# A nanobody against a DUF1858 protein

The surface this nanobody covers is a mostly helical patch of a DUF1858 domain-containing protein from Actinomycetota. Small alanines, an isoleucine and a loop tryptophan lie there among charged and polar side chains. All structures and binding effects described here are computed; none has been measured.

Target sequence: MSGAAPGKAAPGEGGRPRVRGSTTIAELLRRHPDGSARRLLAAIGVPCAYCGGAPREPITQAARRHGRDPGAFLRVFQALDEGWPADELIAAAQRKTDKKR

Starting nanobody: EVQLQASGGGLVQAGGSLRLSCAASGRTDDLFIMAWFRQAPGKEREFVTAIFWITGRTSYTDSVKGRFTISRDNAKNTVYLEMNSLKPEDTAVYYCATTEGYNAALVRTEGFYQYWGQGTQVTVSS

Co-folded model of the target and the binder:
Amino acid sequence: MSGAAPGKAAPGEGGRPRVRGSTTIAELLRRHPDGSARRLLAAIGVPCAYCGGAPREPITQAARRHGRDPGAFLRVFQALDEGWPADELIAAAQRKTDKKR
Amino acid sequence: EVQLQASGGGLVQAGGSLRLSCAASGRTDDLFIMAWFRQAPGKEREFVTAIFWITGRTSYTDSVKGRFTISRDNAKNTVYLEMNSLKPEDTAVYYCATTEGYNAALVRTEGFYQYWGQGTQVTVSS
């Protein structure tokens, strides 16, 4: 299905658009049809909210709703484009922000 | 609801080899790390080795490095522990353990693991 040989990017243009803070959970799941985004959501402790129906909320709002740093969510899902993220990125996305302070 | 079945233990002479298996069943979709722990009589249970399901990265306690090898078969939800050059001090009940949590800093920590197998006895005679 991906037989579009013409129009390859010139050197230095970069590839596909990067994940943004406005990227939705549904878009992340579609971006990674091999299931790696679902597994990464589970790894950072957000598994069941996204298993049966992909929410339309941006990843930064999902981070806030779960008490996490939105920048950490952005970085870990951007890294997923290159393969399973480094442990320090996953750990940063797992850390709860201290809402009591 | 995860069940772990450890098998492959037995009696072997020092210098011998054994291969342990740990099969996971039930809700295995979000298991990230499988580990082996062992408990000798009268001692605390101790970390032996672990493997990350997704990357295949491994960790070993110092006393087994070079002698033990952990491996995985993700299709079968099974890990294996190849034990070579066995010593009498390797005698223990070997437990496999796994967790839905993902934390590389806690891989060696017993309390990190949510699910535990029944164990399989390994006895190394001198």

Numbering runs sequentially along each chain and follows no antibody scheme. Every mutation is in the binder, whose recognition loops are CDR1, CDR2 and CDR3. Each variant is built from and compared with the current lead, initially the starting nanobody.

## CDR3 at the target surface

Problem: Good or bad for predicted binding: Tyr102Asn with Ala104Leu, both in CDR3?

Solution: Very bad, so the starting design stays. Tyr102 rests against the target's Ala43, Trp84 and Ile90, hydrogen-bonds to Trp84 and Asp87, and makes a backbone hydrogen bond with Gln94. Ala104 touches target Asp87. The variant cannot be placed reliably on the target. Asparagine probably lacks the nonpolar surface to replace the ring, but the bulkier leucine may also contribute.

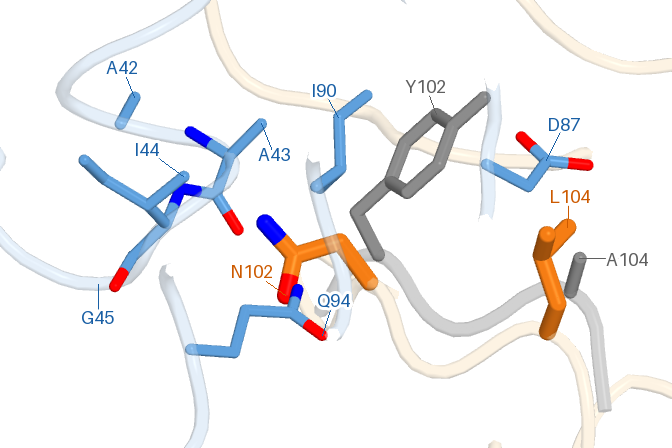
Tyr102Asn and Ala104Leu are overlaid on the earlier pose near target Ala43, Asp87 and Ile90, with old side chains gray, new ones orange and target residues blue. In every panel, a dashed line is a polar contact in that particular model; only those that persist from model to model count as bonds in the text.

Problem: Does Gly101Lys, in CDR3, sacrifice predicted binding strength?

Solution: No, predicted strength improves, and this variant becomes the current lead. Neither glycine nor lysine keeps a lasting contact with the target, although binder Asp29 gains a backbone hydrogen bond with target Arg39. Replacing flexible glycine may steady the loop, but the contacts do not establish a cause.

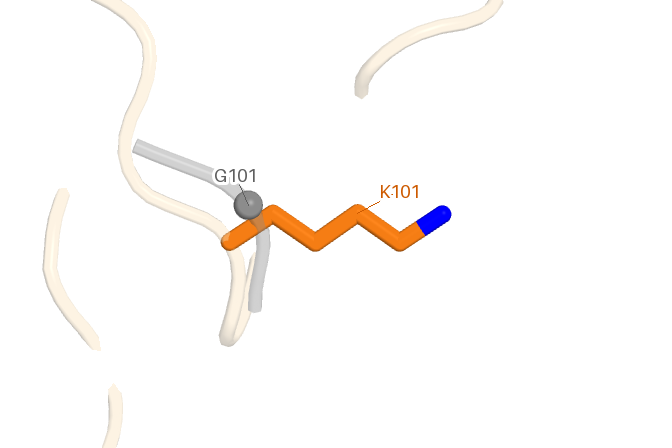
Gly101Lys is shown with no target residue close enough to draw.

## CDR1 and CDR2 around target Arg39

Problem: Phe32Tyr in CDR1 with Ile54Val in CDR2 would impair predicted recognition of the target. True?

Solution: True, recognition is predicted to suffer greatly, and neither mutation is kept. Phe32 lies against the target's Arg39, Ala42, Ala43 and Trp84, while Ile54 meets Arg39 and Trp84. The variant has no dependable binding geometry. Tyrosine adds a hydroxyl that may be hard to bury, and valine removes a packing carbon; either could be responsible.

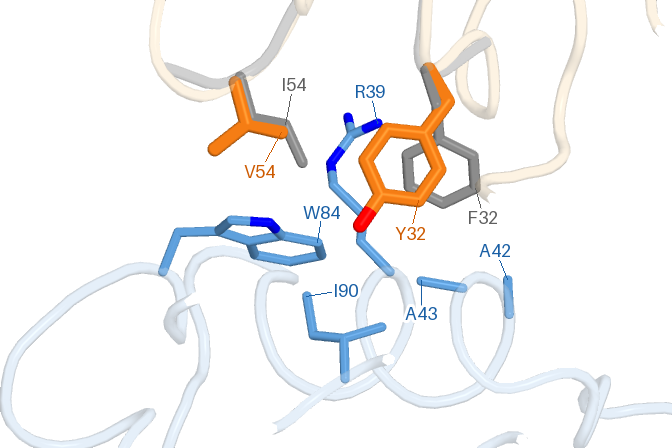
Phe32Tyr and Ile54Val are overlaid on the earlier pose beside target Arg39, Ala43 and Trp84.

Problem: What is Trp53Leu, in CDR2, likely to do to binding?

Solution: Likely enhance it, by prediction, and the variant becomes the current lead. Neither tryptophan nor the smaller leucine consistently touches the target, and binder Asp29 loses its backbone hydrogen bond with target Arg39. The contacts leave this gain unexplained.

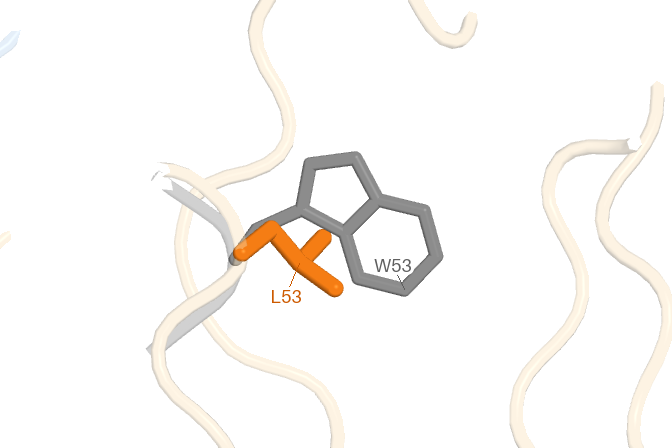
Trp53Leu is shown with no target residue within drawing range.

## The patch around target Trp84 and Asp87

Problem: Good or bad for modelled binding: Ile54Phe in CDR2 with Tyr102Leu in CDR3?

Solution: Bad by a wide margin, so the current lead stands. Both original residues touch target Trp84, with Ile54 also reaching target Arg39 and Tyr102 hydrogen-bonding to target Asp87. No convincing complex emerges for the variant. Phenylalanine may crowd its site, and leucine has no polar tip, but their effects cannot be separated here.

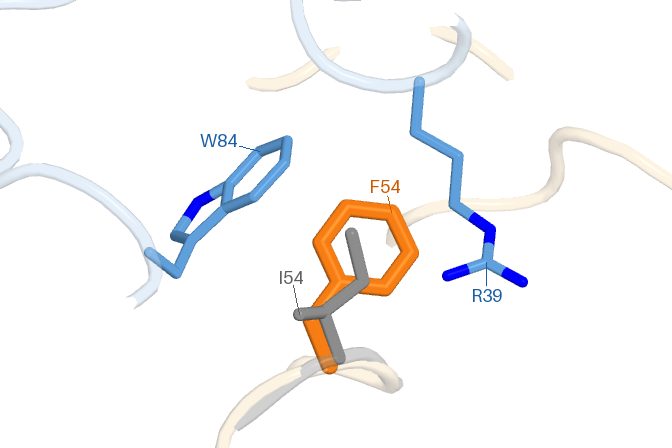
Ile54Phe is overlaid on the earlier pose beside target Arg39 and Trp84.

Problem: Does Tyr102Phe, in CDR3, sacrifice predicted binding strength?

Solution: Yes, a great deal of predicted strength is lost, and tyrosine stays. Phenylalanine retains the ring that meets the target's Ala43, Trp84 and Ile90, yet the binder's placement becomes uncertain. Only the hydroxyl is missing, which suggests that the hydrogen bond to target Asp87 matters greatly. A tyrosine hydroxyl is a good donor for a carboxylate.

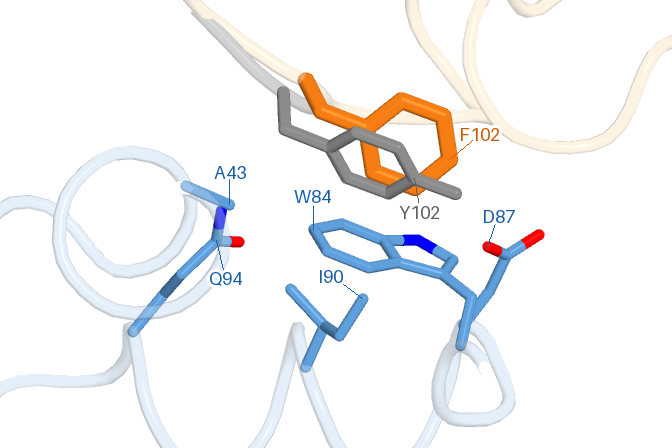
Tyr102Phe is overlaid on the earlier pose among target Trp84, Asp87 and Ile90.

Problem: Ala104Arg, in CDR3, would impair predicted recognition of the target. True?

Solution: True, modelled recognition is impaired, and alanine stays. Alanine touches target Asp87; arginine keeps that contact and adds a salt bridge. Binder Arg57 already pairs with that aspartate, so a second positive charge may not repay the cost of ordering a long side chain and stripping away its water. An added contact need not improve a design.

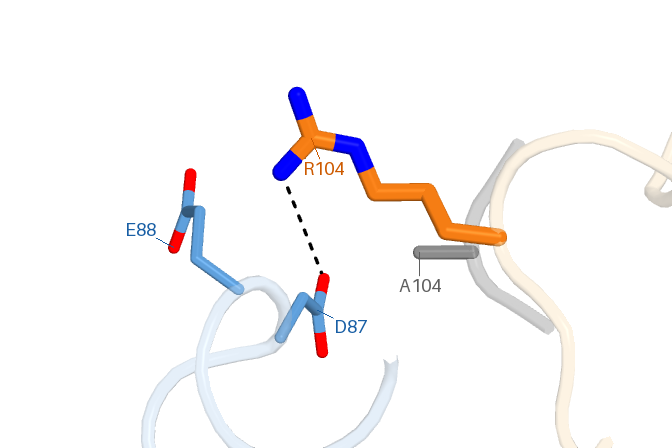
Ala104Arg is shown beside target Asp87 and Glu88.

## CDR1 along the target helix

Problem: What is Phe32Ile, in CDR1, likely to do to binding?

Solution: The prediction is a steep decline, so the mutation is dropped. Phenylalanine spans the target's Arg39, Ala42, Ala43 and Trp84, whereas the isoleucine variant finds no reliable position. Both side chains are hydrophobic, so the ring's reach and flat shape probably matter.

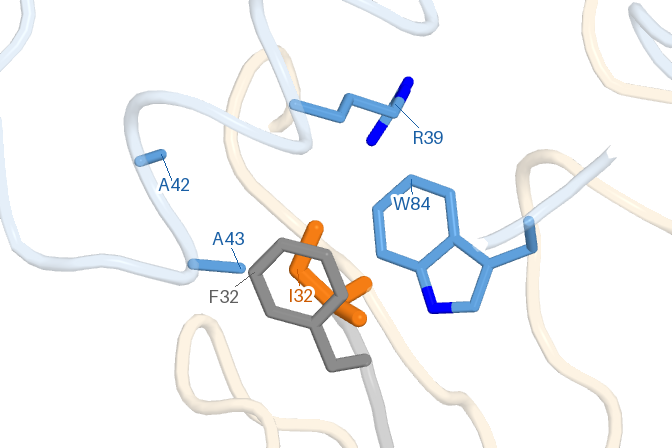
Phe32Ile is shown with target Arg39, Ala42, Ala43 and Trp84.

Problem: Good or bad for predicted binding: Asp30Ser with Leu31Phe, both in CDR1?

Solution: Good, and both mutations join the current lead. Asp30's salt bridge with target Arg38 gives way to a glancing contact between serine and target Arg39. Leu31 has no lasting contact, but Phe31 makes a backbone hydrogen bond with target Arg39, and binder Asp29 regains its own. Because these bonds involve backbone, the loop may be settling more favorably against the helix. Neither mutation can be credited alone.

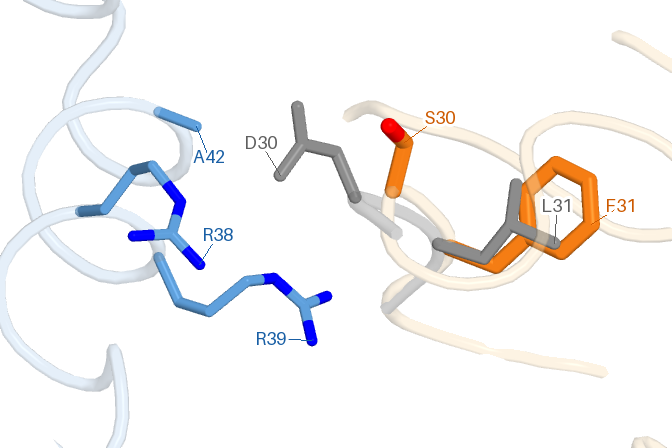
Asp30Ser and Leu31Phe are shown near target Arg38, Arg39 and Ala42.

Problem: Does Phe32Tyr in CDR1 with Tyr102Asn in CDR3 sacrifice predicted binding strength?

Solution: Yes, predicted strength falls sharply, and the current lead is unchanged. The two original rings share the target's Ala43 and Trp84, and with both altered there is no trustworthy bound arrangement. Extra polarity probably suits this nonpolar patch poorly, though neither mutation is tested by itself.

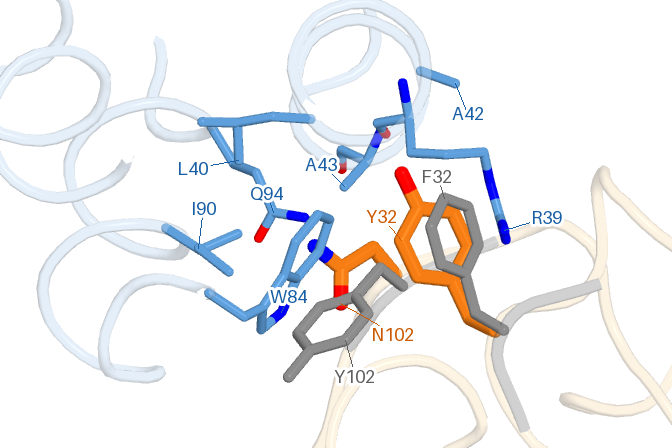
Phe32Tyr and Tyr102Asn are overlaid on the earlier pose around target Ala43, Trp84 and Ile90.

Problem: Phe32Leu, in CDR1, would impair predicted recognition of the target. True?

Solution: True, the predicted impairment is severe, and phenylalanine stays. Leucine still touches target Ala43 but loses the ring's contacts with target Arg39, Ala42 and Trp84. A smaller aliphatic group appears unable to bridge the helix and the loop tryptophan.

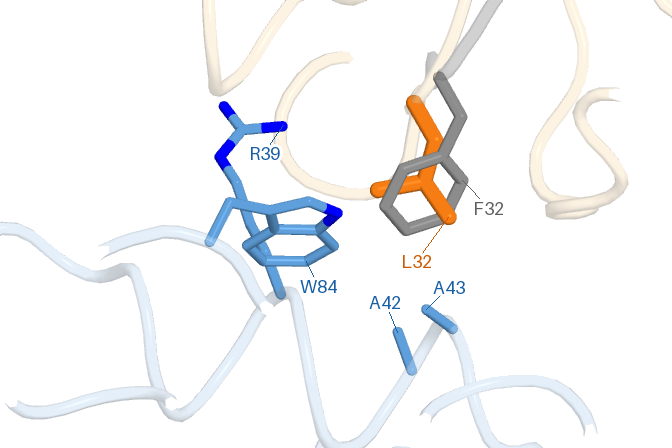
Phe32Leu is shown with target Arg39, Ala42, Ala43 and Trp84.

## The binder loops surrounding target Trp84

Problem: What are Ile54Gly and Thr55Trp, together in CDR2, likely to do to binding?

Solution: Likely diminish it greatly, by prediction, so neither is kept. Ile54 and Thr55 both lean on target Trp84, and Ile54 also meets target Arg39. The variant cannot be positioned with confidence. Glycine may leave a gap and loosen the loop, while tryptophan may be too large for threonine's place.

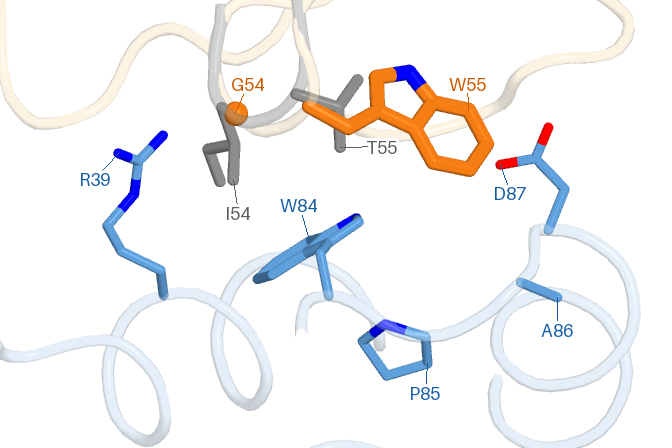
Ile54Gly and Thr55Trp are overlaid on the earlier pose near target Arg39, Trp84 and Asp87.

Problem: Good or bad for computed binding: Tyr102Leu alone, in CDR3?

Solution: Very bad, and the current lead stands. Tyrosine fits against the target's Ala43, Trp84 and Ile90 while hydrogen-bonding to Asp87; with leucine, no dependable complex is modelled. This mutation thus causes a large loss even without Ile54Phe, suggesting that hydrophobicity alone is insufficient here.

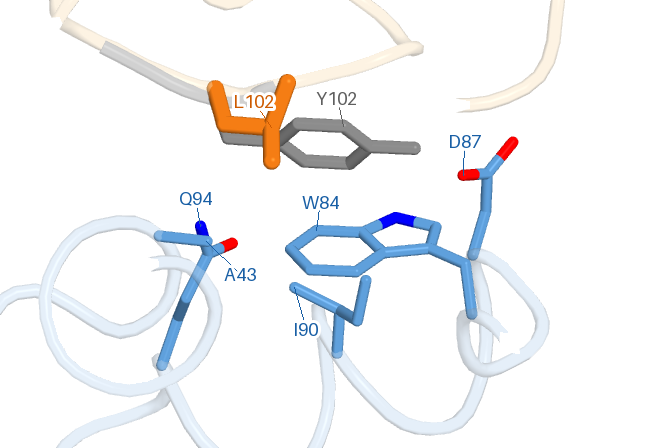
Tyr102Leu is overlaid on the earlier pose among target Ala43, Trp84, Asp87 and Ile90.

Problem: Does Ile54Trp, in CDR2, sacrifice predicted binding strength?

Solution: Yes, predicted strength drops, so isoleucine stays. Tryptophan keeps the contacts with target Arg39 and Trp84 and extends to target Gly35 and Ser36. However, binder Phe32 loses touch with target Trp84. The larger side chain seems to gain its contacts at the expense of a more valuable one nearby.

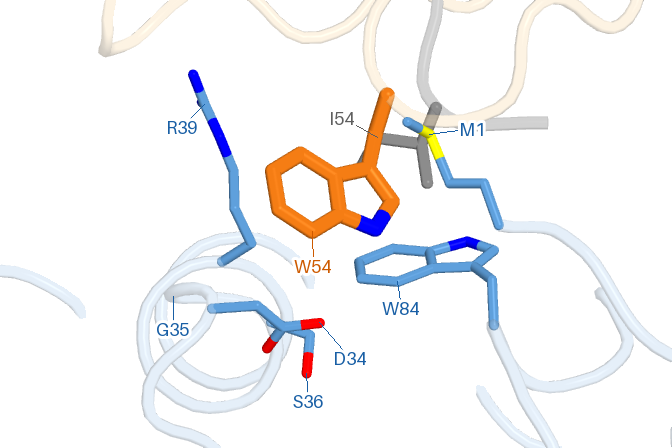
Ile54Trp is shown with target Gly35, Ser36, Arg39 and Trp84.

Problem: Phe32Val, in CDR1, would impair predicted recognition of the target. True?

Solution: True, recognition is expected to be far poorer, and the mutation is discarded. The variant has no well-defined placement. Valine is smaller than isoleucine or leucine and presumably cannot cover the target's Arg39, Ala42, Ala43 and Trp84 as the ring does.

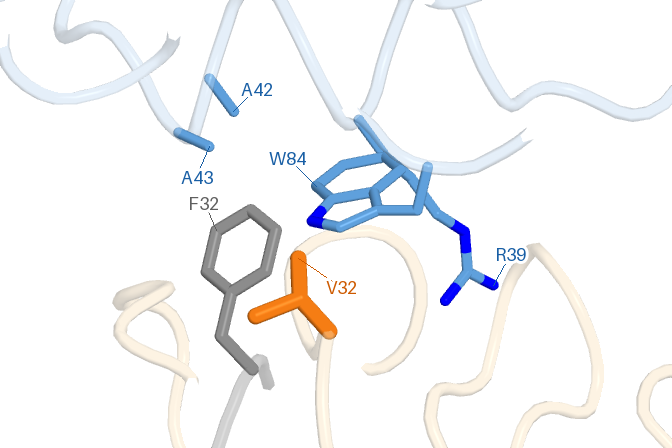
Phe32Val is shown with target Arg39, Ala42, Ala43 and Trp84.

Problem: What are Ser30Ala in CDR1 and Tyr102Thr in CDR3 together likely to do to binding?

Solution: They are predicted to diminish it greatly, and neither is kept. Ser30 only grazes target Arg39, whereas Tyr102 engages the target's Ala43, Trp84, Asp87, Ile90 and Gln94. The variant yields no reliable complex. Threonine has a hydroxyl but lacks tyrosine's ring and reach, making it the likelier cause, although the pair does not isolate it.

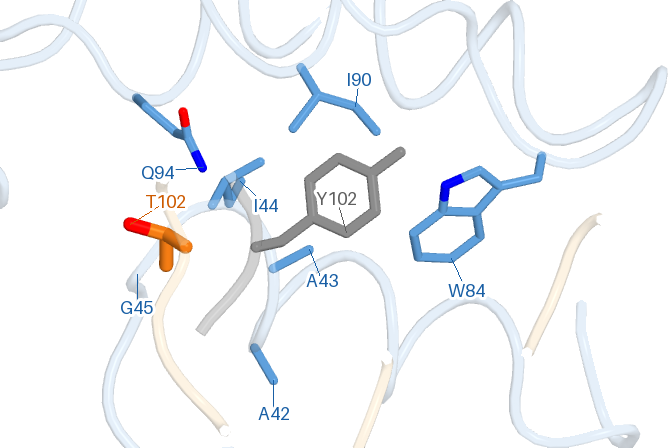
Tyr102Thr is overlaid on the earlier pose near target Ala43, Trp84, Ile90 and Gln94.

## The whole interface

The best design carries Asp30Ser, Leu31Phe, Trp53Leu and Gly101Lys. It is predicted to bind far better than the starting nanobody, and its interface is modelled with confidence.

Final nanobody: EVQLQASGGGLVQAGGSLRLSCAASGRTDSFFIMAWFRQAPGKEREFVTAIFLITGRTSYTDSVKGRFTISRDNAKNTVYLEMNSLKPEDTAVYYCATTEKYNAALVRTEGFYQYWGQGTQVTVSS

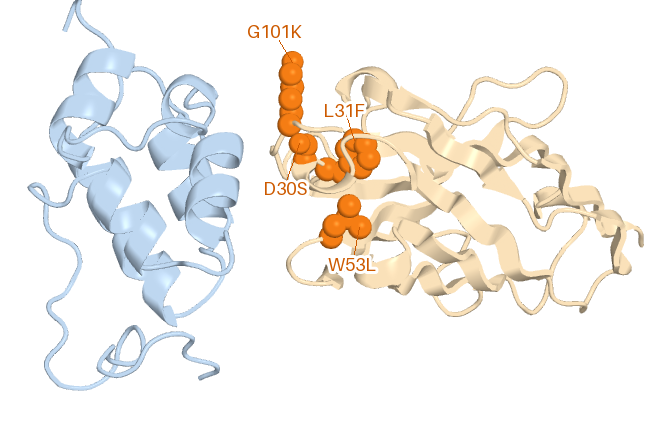
The final complex is shown with the target pale blue, the binder pale orange and side chains that differ from the start as orange spheres.

The predictions favor two aromatic binder residues around the target's Ala43 and Trp84: phenylalanine at position 32, and tyrosine at 102, whose hydroxyl can reach target Asp87. They favor isoleucine over tryptophan at binder position 54 and alanine over arginine at 104. Binder Thr55 touches target Trp84 and binder Arg57 forms a salt bridge with target Asp87, though neither is tested alone.

The predicted gains come from beside these central residues. In the binder, Ser30 with Phe31 accompanies backbone hydrogen bonding to target Arg39, while Leu53 and Lys101 help without steady target contact. The changes to avoid, on these predictions, are aliphatic replacements for either ring, loss of the Tyr102 hydroxyl, and much bulkier side chains at binder positions 54 and 104, even when they add contacts.